# Mutating a nanobody against a Rhodospirillales nucleotidyl transferase domain

The surface this nanobody covers is made up of the target's N-terminal strand and the loop after it, a strand near the C-terminus with the helix end leading into it, and a short helical turn nearby. The target is a polymerase nucleotidyl transferase domain-containing protein from Rhodospirillales. Every structure here, and every judgment that binding rises, falls or holds, is computed rather than measured.

Target sequence: MHVDKVLPDELLKPLVSALAPKRVILFGSRARGDAHPDSDWDLLVILDDDAPPERLGWRARHEARKGFHRAVDIVACRESAFRARRDIAGTLPFAADSEGIVVYERE

Starting nanobody: EVQLVESGGGLVQTGDSLRLSCAASGSIFDFYAEAWFRQAPGKQRELVARVDDNGRLAYADFAKVRFTISRDTAKQTVYLQMSSLRPEDTAVYYCAVYLNNYFYWGQGTQVTVSS

Here is the predicted structure of the unmutated complex.
Amino acid sequence: MHVDKVLPDELLKPLVSALAPKRVILFGSRARGDAHPDSDWDLLVILDDDAPPERLGWRARHEARKGFHRAVDIVACRESAFRARRDIAGTLPFAADSEGIVVYERE
Amino acid sequence: EVQLVESGGGLVQTGDSLRLSCAASGSIFDFYAEAWFRQAPGKQRELVARVDDNGRLAYADFAKVRFTISRDTAKQTVYLQMSSLRPEDTAVYYCAVYLNNYFYWGQGTQVTVSS
Repeated sequence: MHVDKVLPDELLKPLVSALAPKRVILFGSRARGDAHPDSDWDLLVILDDDAPPERLGWRARHEARKGFHRAVDIVACRESAFRARRDIAGTLPFAADSEGIVVYERE
Repeated sequence: EVQLVESGGGLVQTGDSLRLSCAASGSIFDFYAEAWFRQAPGKQRELVARVDDNGRLAYADFAKVRFTISRDTAKQTVYLQMSSLRPEDTAVYYCAVYLNNYFYWGQGTQVTVSS
């Protein structure tokens, strides 16, 4: 039996610390299993509805990724926004819901 | 402890069908997703199919029409039904599960499709 990590700790741990997410979803080529080593990390970060507005901002996302040297795209949204859009084709919540892998969930 | 045992592989002819099974020691209900991957000699492991904890399905392009992933929670088993098999489907097929930030996968079962 083999075990691997889905998301590198040097990405996941700072992200959780900076954004205090409810859930983190990996999507895109790495979730589909067709990524190459240089492929981007595409992450949807789901926040509590009462998260402060600045946690959705560029500074918070910058702090979350600043120690990670590979290409990463972080999009954050509140849980209610995720639920409202998860069934709408063409949106990021739809893509994450369709092909994504949950890599972190707060208890 | 998570343990996965694949079965159902073998030698078949082009055009045949085959069903792979994967028995999980943990509850399937607790996993975020279950999947099948395959790896042919000299190639990278590639996703075949995945089902998540909401029942949502993902298939690789080569599998969308010919393969079906399913699960039986009562038996703690994940299946891959393969039809219209071709020589390019020859590979070791691995069962996998996702739990937290971990990806667990088994020893694999060989599928060989002769022309």

Numbering is sequential along each chain, with no antibody scheme. At the start, the binder's CDR3 and framework Trp105 run along the target from Met1 to Leu7, with backbone hydrogen bonds to His2, Asp4 and Val6. CDR1 meets target Val102, and CDR2 reaches target Ala31, Asp97, Glu99 and Ile101. Each trial mutates the working design, the best so far, and is compared with it.

## Trial 1: R56P and N101V

If R56P and N101V are made, binding is likely to be far poorer. Binder Arg56 forms a salt bridge with target Asp97, while binder Asn101 hydrogen-bonds to the target backbone at Val6 and Leu7. Proline removes the charge and valine the polar side chain, but the mutant has no reliable pose to show which matters.

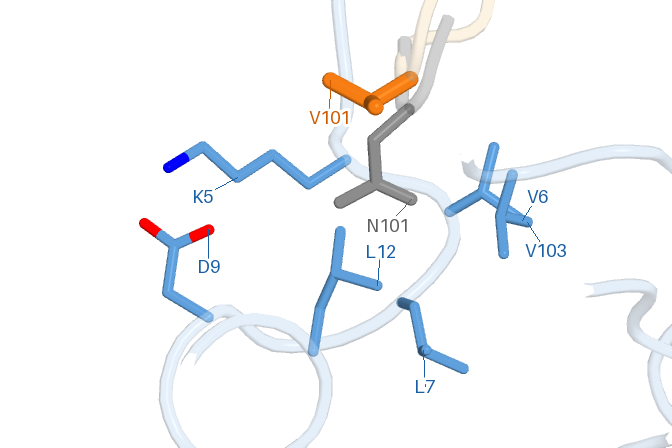
N101V laid onto the earlier pose near target Val6, Leu7 and Leu12, with the old side chain gray, the new orange and target residues blue. The close-ups each come from a single predicted structure, whose polar contacts are dashed; the text follows the consensus of the predictions, so the two can differ.

## Trial 2: N101T and Y102R

The binder bearing N101T and Y102R is predicted to engage the target far less tightly, and its placement is uncertain. Binder Tyr102 lies against target Val3 and Lys5, so arginine may bring unwelcome positive charge beside that lysine. Threonine may also be too short to replace binder Asn101.

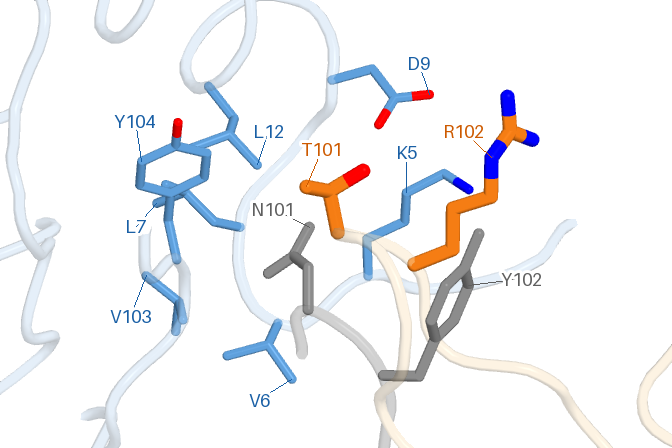
N101T and Y102R near target Lys5, Val6, Leu7 and Leu12.

## Trial 3: R50Y and F103Y

For R50Y with F103Y, the computed verdict is strongly unfavorable. Binder Arg50 hydrogen-bonds to the backbone of target Ala31 and Glu99, a span tyrosine is unlikely to reproduce. Binder Phe103, against target Asp4, gains only a hydroxyl. Without a dependable pose, suspicion of R50Y rests on chemistry alone.

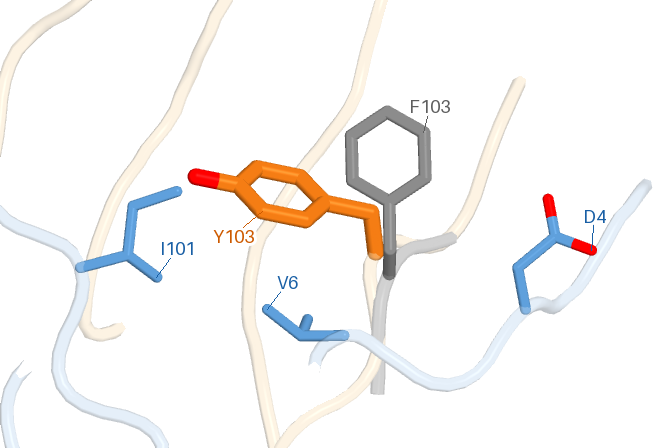
F103Y laid onto the earlier pose beside target Asp4, Val6 and Ile101.

## Trial 4: Y32K and Y104N

The Y32K, Y104N mutant is classed by prediction as strongly affinity-reducing. Binder Tyr32 covers target Val102, and binder Tyr104 covers target Met1 and Val3. Charged or small polar replacements plausibly suit these greasy partners poorly, though no clear pose emerges to confirm it.

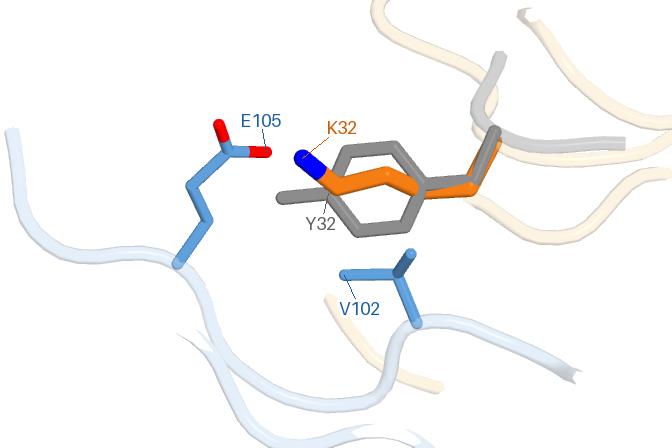
Y32K laid onto the earlier pose near target Val102 and Glu105.

## Trial 5: D52Y and N100G

D52Y and N100G together give what is likely a better binder. In CDR2, Asp52 has no lasting contact, whereas Tyr52 hydrogen-bonds to the backbone of target Glu99; the swap also removes a negative charge near an acidic stretch. Binder residue 100 only grazes target Val102 and Val103, before and after. The contacts point to Tyr52 without isolating it, and both mutations enter the working design.

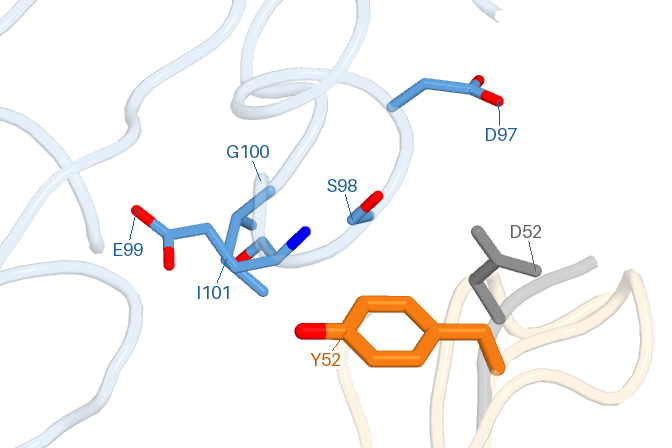
D52Y beside the target stretch from Asp97 to Ile101.

## Trial 6: G100Y

G100Y is likely neutral for binding. The ring brushes target Val6 and Glu105 as well as Val102 and Val103, but settles against none, suggesting a position with room to spare. The working design keeps Gly100.

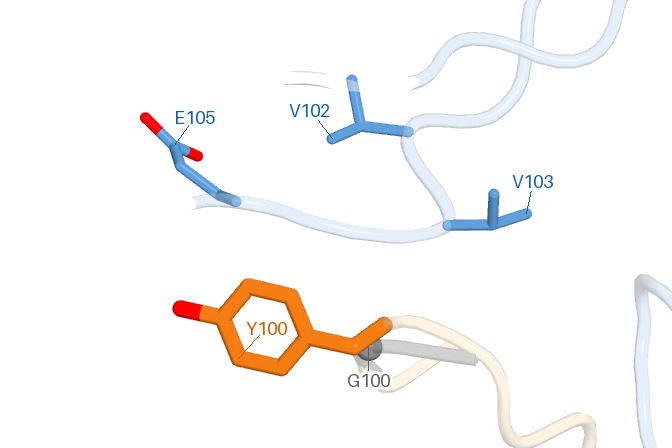
G100Y near target Val102, Val103 and Glu105.

## Trial 7: Y32L and R50T

With Y32L and R50T, binding is expected to be much poorer. Binder Leu32 keeps target Val102 but gives up Ile101. Binder Thr50, apparently too short, loses both arginine's hydrogen bond to target Ala31 and its contact with Ile101. Binder Tyr104 picks up target Met1, evidently too little to compensate.

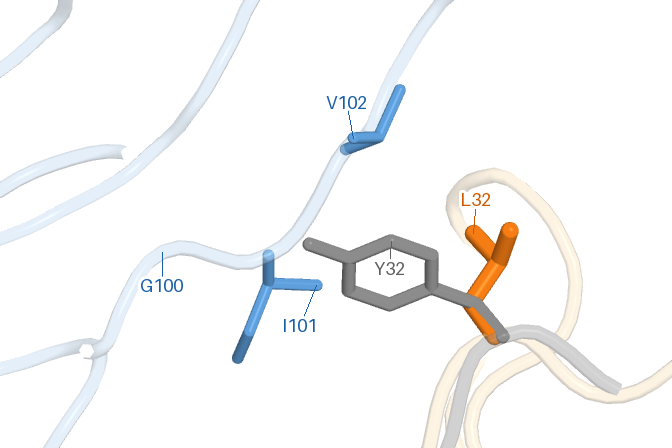
Y32L beside target Gly100, Ile101 and Val102.

## Trial 8: R50K and G100D

The binder carrying R50K and G100D is modelled to bind far less tightly, with no trustworthy pose. Lysine keeps the charge of binder Arg50 but lacks the branched guanidinium group suited to bonding with target Ala31. Aspartate at binder position 100 adds charge near the target's valines and Glu105, so either could be responsible.

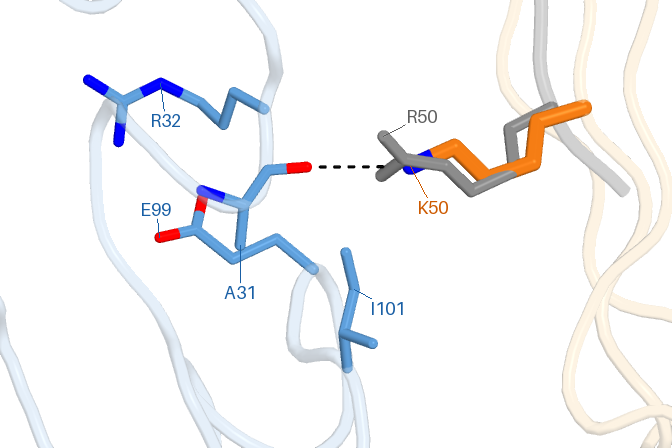
R50K among target Ala31, Arg32, Glu99 and Ile101.

## Trial 9: Y32Q and F103A

Looking at Y32Q with F103A, the predicted verdict is favorable. Binder Gln32 stays against target Val102 and adds a hydrogen bond to its backbone, which may be the source of the gain. Binder Ala103 sheds the ring's contact with target Asp4 but keeps the main-chain bond, suggesting the ring is dispensable. Binder Gly106 loses its bond to target His2. Both mutations are carried forward.

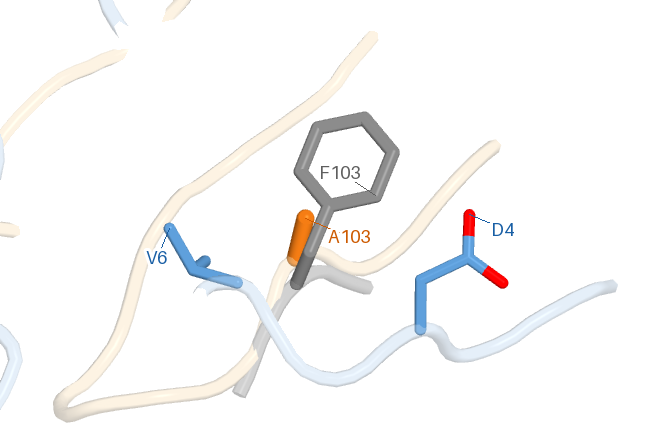
F103A beside target Asp4 and Val6.

## Trial 10: R50L and Y102I

Prediction classes R50L with Y102I as strongly affinity-reducing. Binder Leu50 cannot hydrogen-bond through its side chain and only skims target Ala31. Binder Ile102 makes glancing contacts where tyrosine rested on target Val3 and Lys5. Hydrophobicity alone seems insufficient, though the effects cannot be separated.

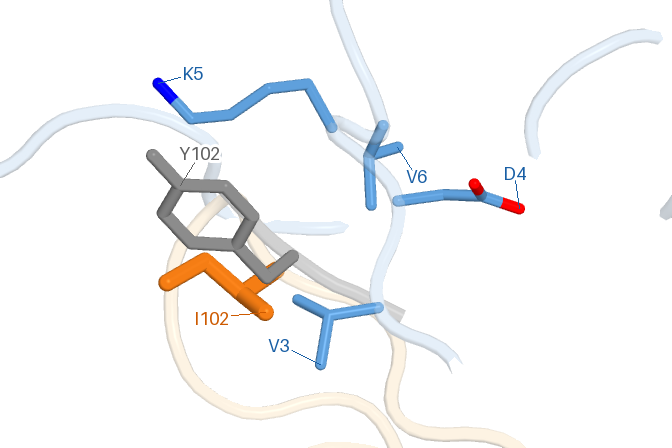
Y102I along target Val3, Asp4, Lys5 and Val6.

## Trial 11: A33F

A33F likely makes a poorer binder. Binder Ala33 has no persistent contact, while phenylalanine reaches target Ile101. That gain does not explain the result; perhaps the ring crowds binder Arg50 and Tyr98, which already lean on the same isoleucine.

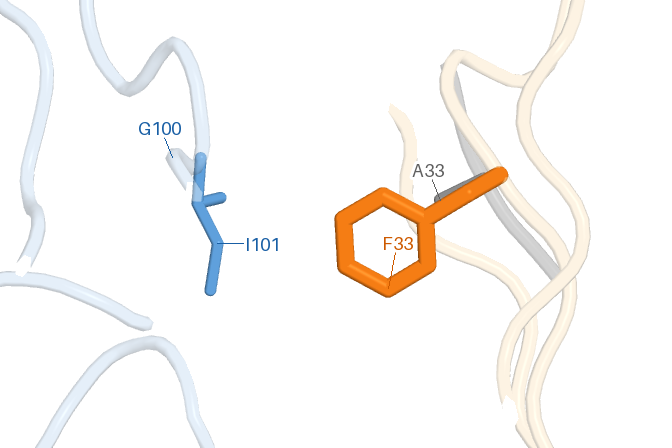
A33F near target Gly100 and Ile101.

## Trial 12: A58L

A58L is likely beneficial for binding. Alanine at this CDR2 position makes no steady contact, but leucine rests against target Glu99, plausibly covering its nonpolar carbons. Made alone, this mutation earns the credit and joins the working design.

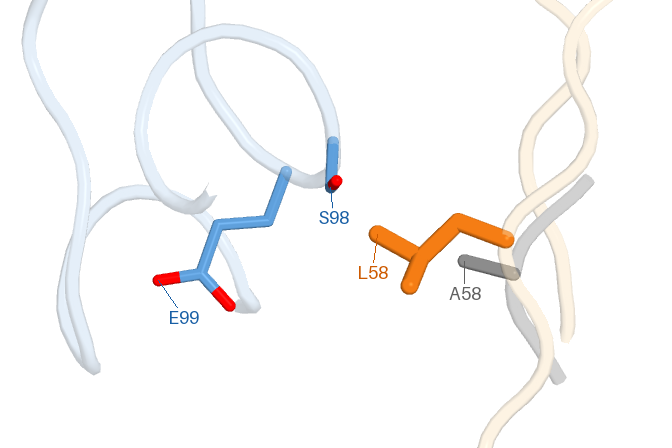
A58L beside target Ser98 and Glu99.

## Trial 13: L58T and Y104L

If L58T and Y104L are made, binding is likely to weaken. Binder Thr58 gives up target Glu99 and hardly reaches Ser98, apparently undoing leucine's contribution. Binder Leu104 meets target Met1 instead of Val3, which may also cost something.

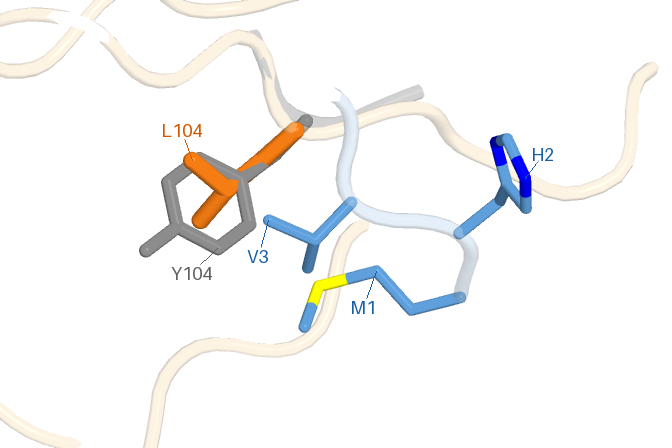
Y104L beside target Met1, His2 and Val3.

## Trial 14: L58T and Y104I

The binder bearing L58T and Y104I is predicted to engage the target less tightly. Binder Ile104 retains target Val3 and adds Met1, while binder Thr58 hydrogen-bonds to the backbone of target Ser98. Both Thr58 mutants lose the Glu99 contact, making that the likelier cause.

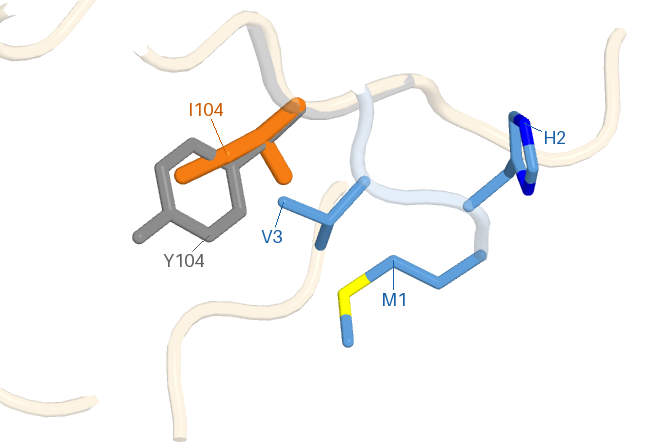
Y104I beside target Met1, His2 and Val3.

## Trial 15: R50W

For R50W, the computed verdict is unfavorable. Tryptophan keeps target Ile101 but trades arginine's backbone bonds at Ala31 and Glu99 for bonding and contact with target Arg32. Binder Tyr52 loses its bonds to target Glu99 and Gly100, and binder Leu47 loses Arg32. Despite new contacts from binder Arg56, Asn101 and Leu58, the bulky ring seems to unsettle the CDR2 network.

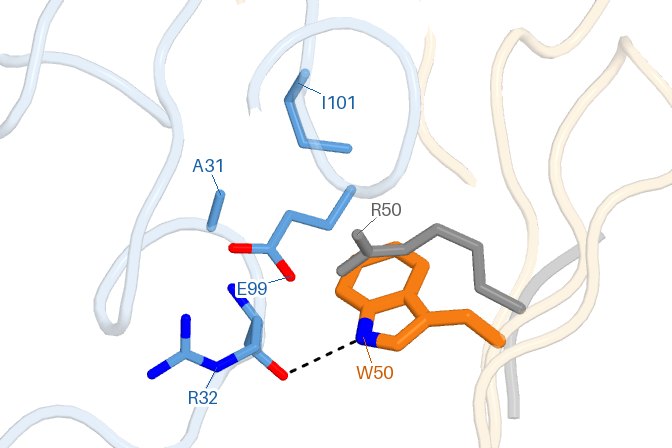
R50W among target Ala31, Arg32, Glu99 and Ile101.

## Trial 16: Q32Y and Y52D

The Q32Y, Y52D mutant is predicted to be strongly affinity-reducing. Binder Tyr32 still meets target Val102 but lacks glutamine's backbone bond and Ile101 contact. Binder Asp52 merely brushes target Asp97, forfeiting tyrosine's bonds to Glu99 and Gly100. These losses appear to outweigh binder Asn101's added contacts with target Leu12 and Val103.

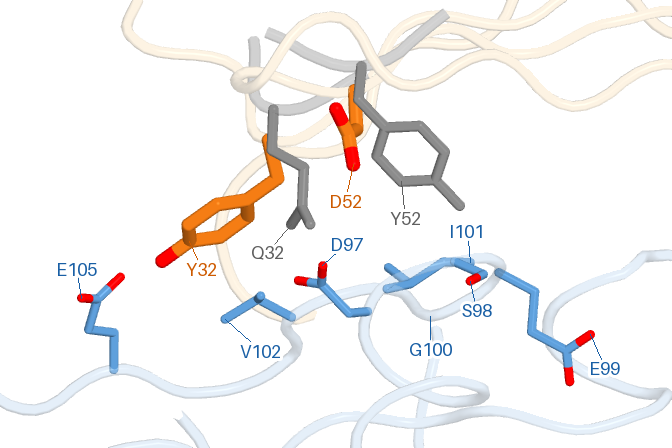
Y52D and Q32Y along the target from Asp97 to Val102.

## Trial 17: R56N and Y104M

R56N with Y104M is likely on par with the working design, which stays unchanged. Binder Met104 covers target Val3 as tyrosine does, so a ring seems unnecessary. Binder Asn56 loosens the contact with target Asp97, and binder Arg50 loses its bond to Glu99, with no evident net cost.

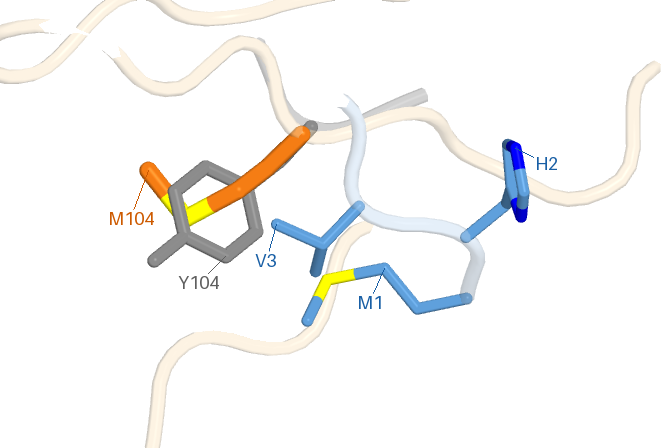
Y104M beside target Met1, His2 and Val3.

## Trial 18: Y52D and A103F

Y52D with A103F is likely very detrimental to binding. Binder Phe103 regains its contact with target Asp4, and Gly106 its bond to target His2. However, binder Asp52 has no stable partner, and binder Gln32 loses its snug fit against target Val102. Y52D is shared with trial 16, which strengthens the case for Tyr52 without isolating it.

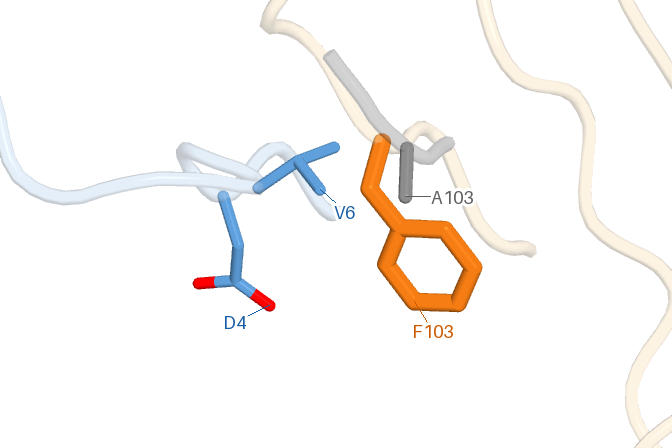
A103F beside target Asp4 and Val6.

## Trial 19: R56Y and Y98P

With R56Y and Y98P, binding is expected to be far poorer. Binder Tyr56 leaves target Asp97 and only grazes Ser98 and Glu99. Binder Pro98 keeps target Ile101 but loses Val6, and may distort the base of CDR3. Contacts shift widely, with binder Arg50 and Tyr52 losing their bonds to target Glu99 and Gly100, respectively. Since position 56 tolerated asparagine, proline is the stronger suspect.

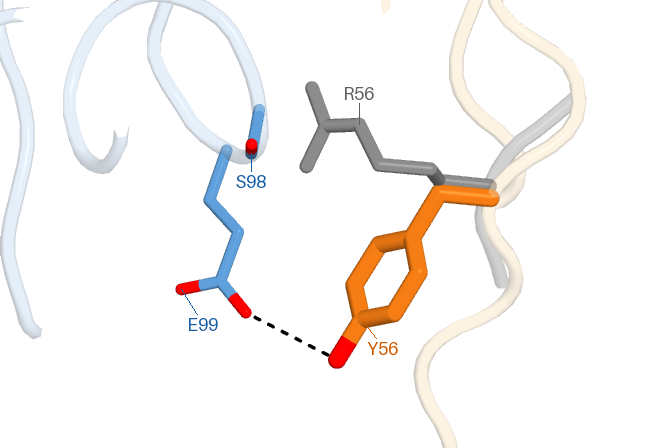
R56Y near target Ser98 and Glu99, with the old binder laid onto the new pose.

## The resulting design

The best design overall comes from trial 12 and carries Y32Q, D52Y, A58L, N100G and F103A. It is predicted to bind far better than the starting nanobody, with a confidently modelled interface.

Final nanobody: EVQLVESGGGLVQTGDSLRLSCAASGSIFDFQAEAWFRQAPGKQRELVARVYDNGRLLYADFAKVRFTISRDTAKQTVYLQMSSLRPEDTAVYYCAVYLGNYAYWGQGTQVTVSS

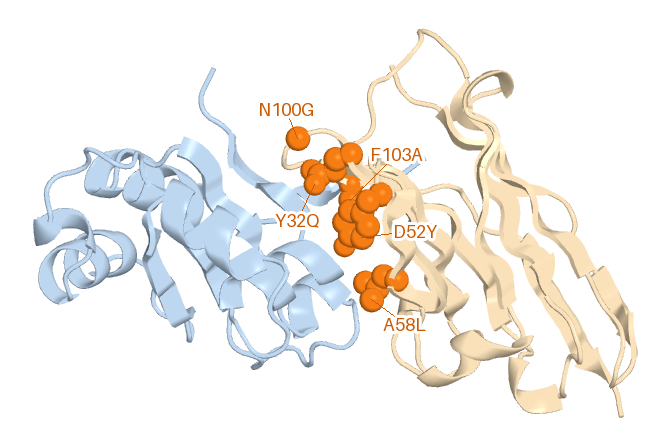
The final complex, with the target pale blue, the binder pale orange and side chains that differ from the start as orange spheres.

## What this target wants

The predictions favor a binder that pairs its main chain with the target's N-terminal strand, through binder residues 101, 103 and 105, and offers side-chain hydrogen bonds to exposed backbone elsewhere. Binder Arg50 serves target Ala31 and Glu99, Tyr52 serves Glu99 and Gly100, and Gln32 serves Val102, although the evidence comes mostly from paired mutations.

Around these bonds, the models favor nonpolar cover: binder Leu58 on target Glu99, Tyr98 on Val6 and Ile101, Tyr102 on Val3 and Lys5, and tyrosine or methionine at 104 on Val3. Binder Asn101 is worth keeping beside target Leu7. Alanine suffices at binder position 103, while positions 56 and 100 show some tolerance.

The predictions argue against replacing binder Arg50 or putting a bulky ring at 33. Less directly, they disfavor aspartate at 52, threonine at 58 and proline at 98.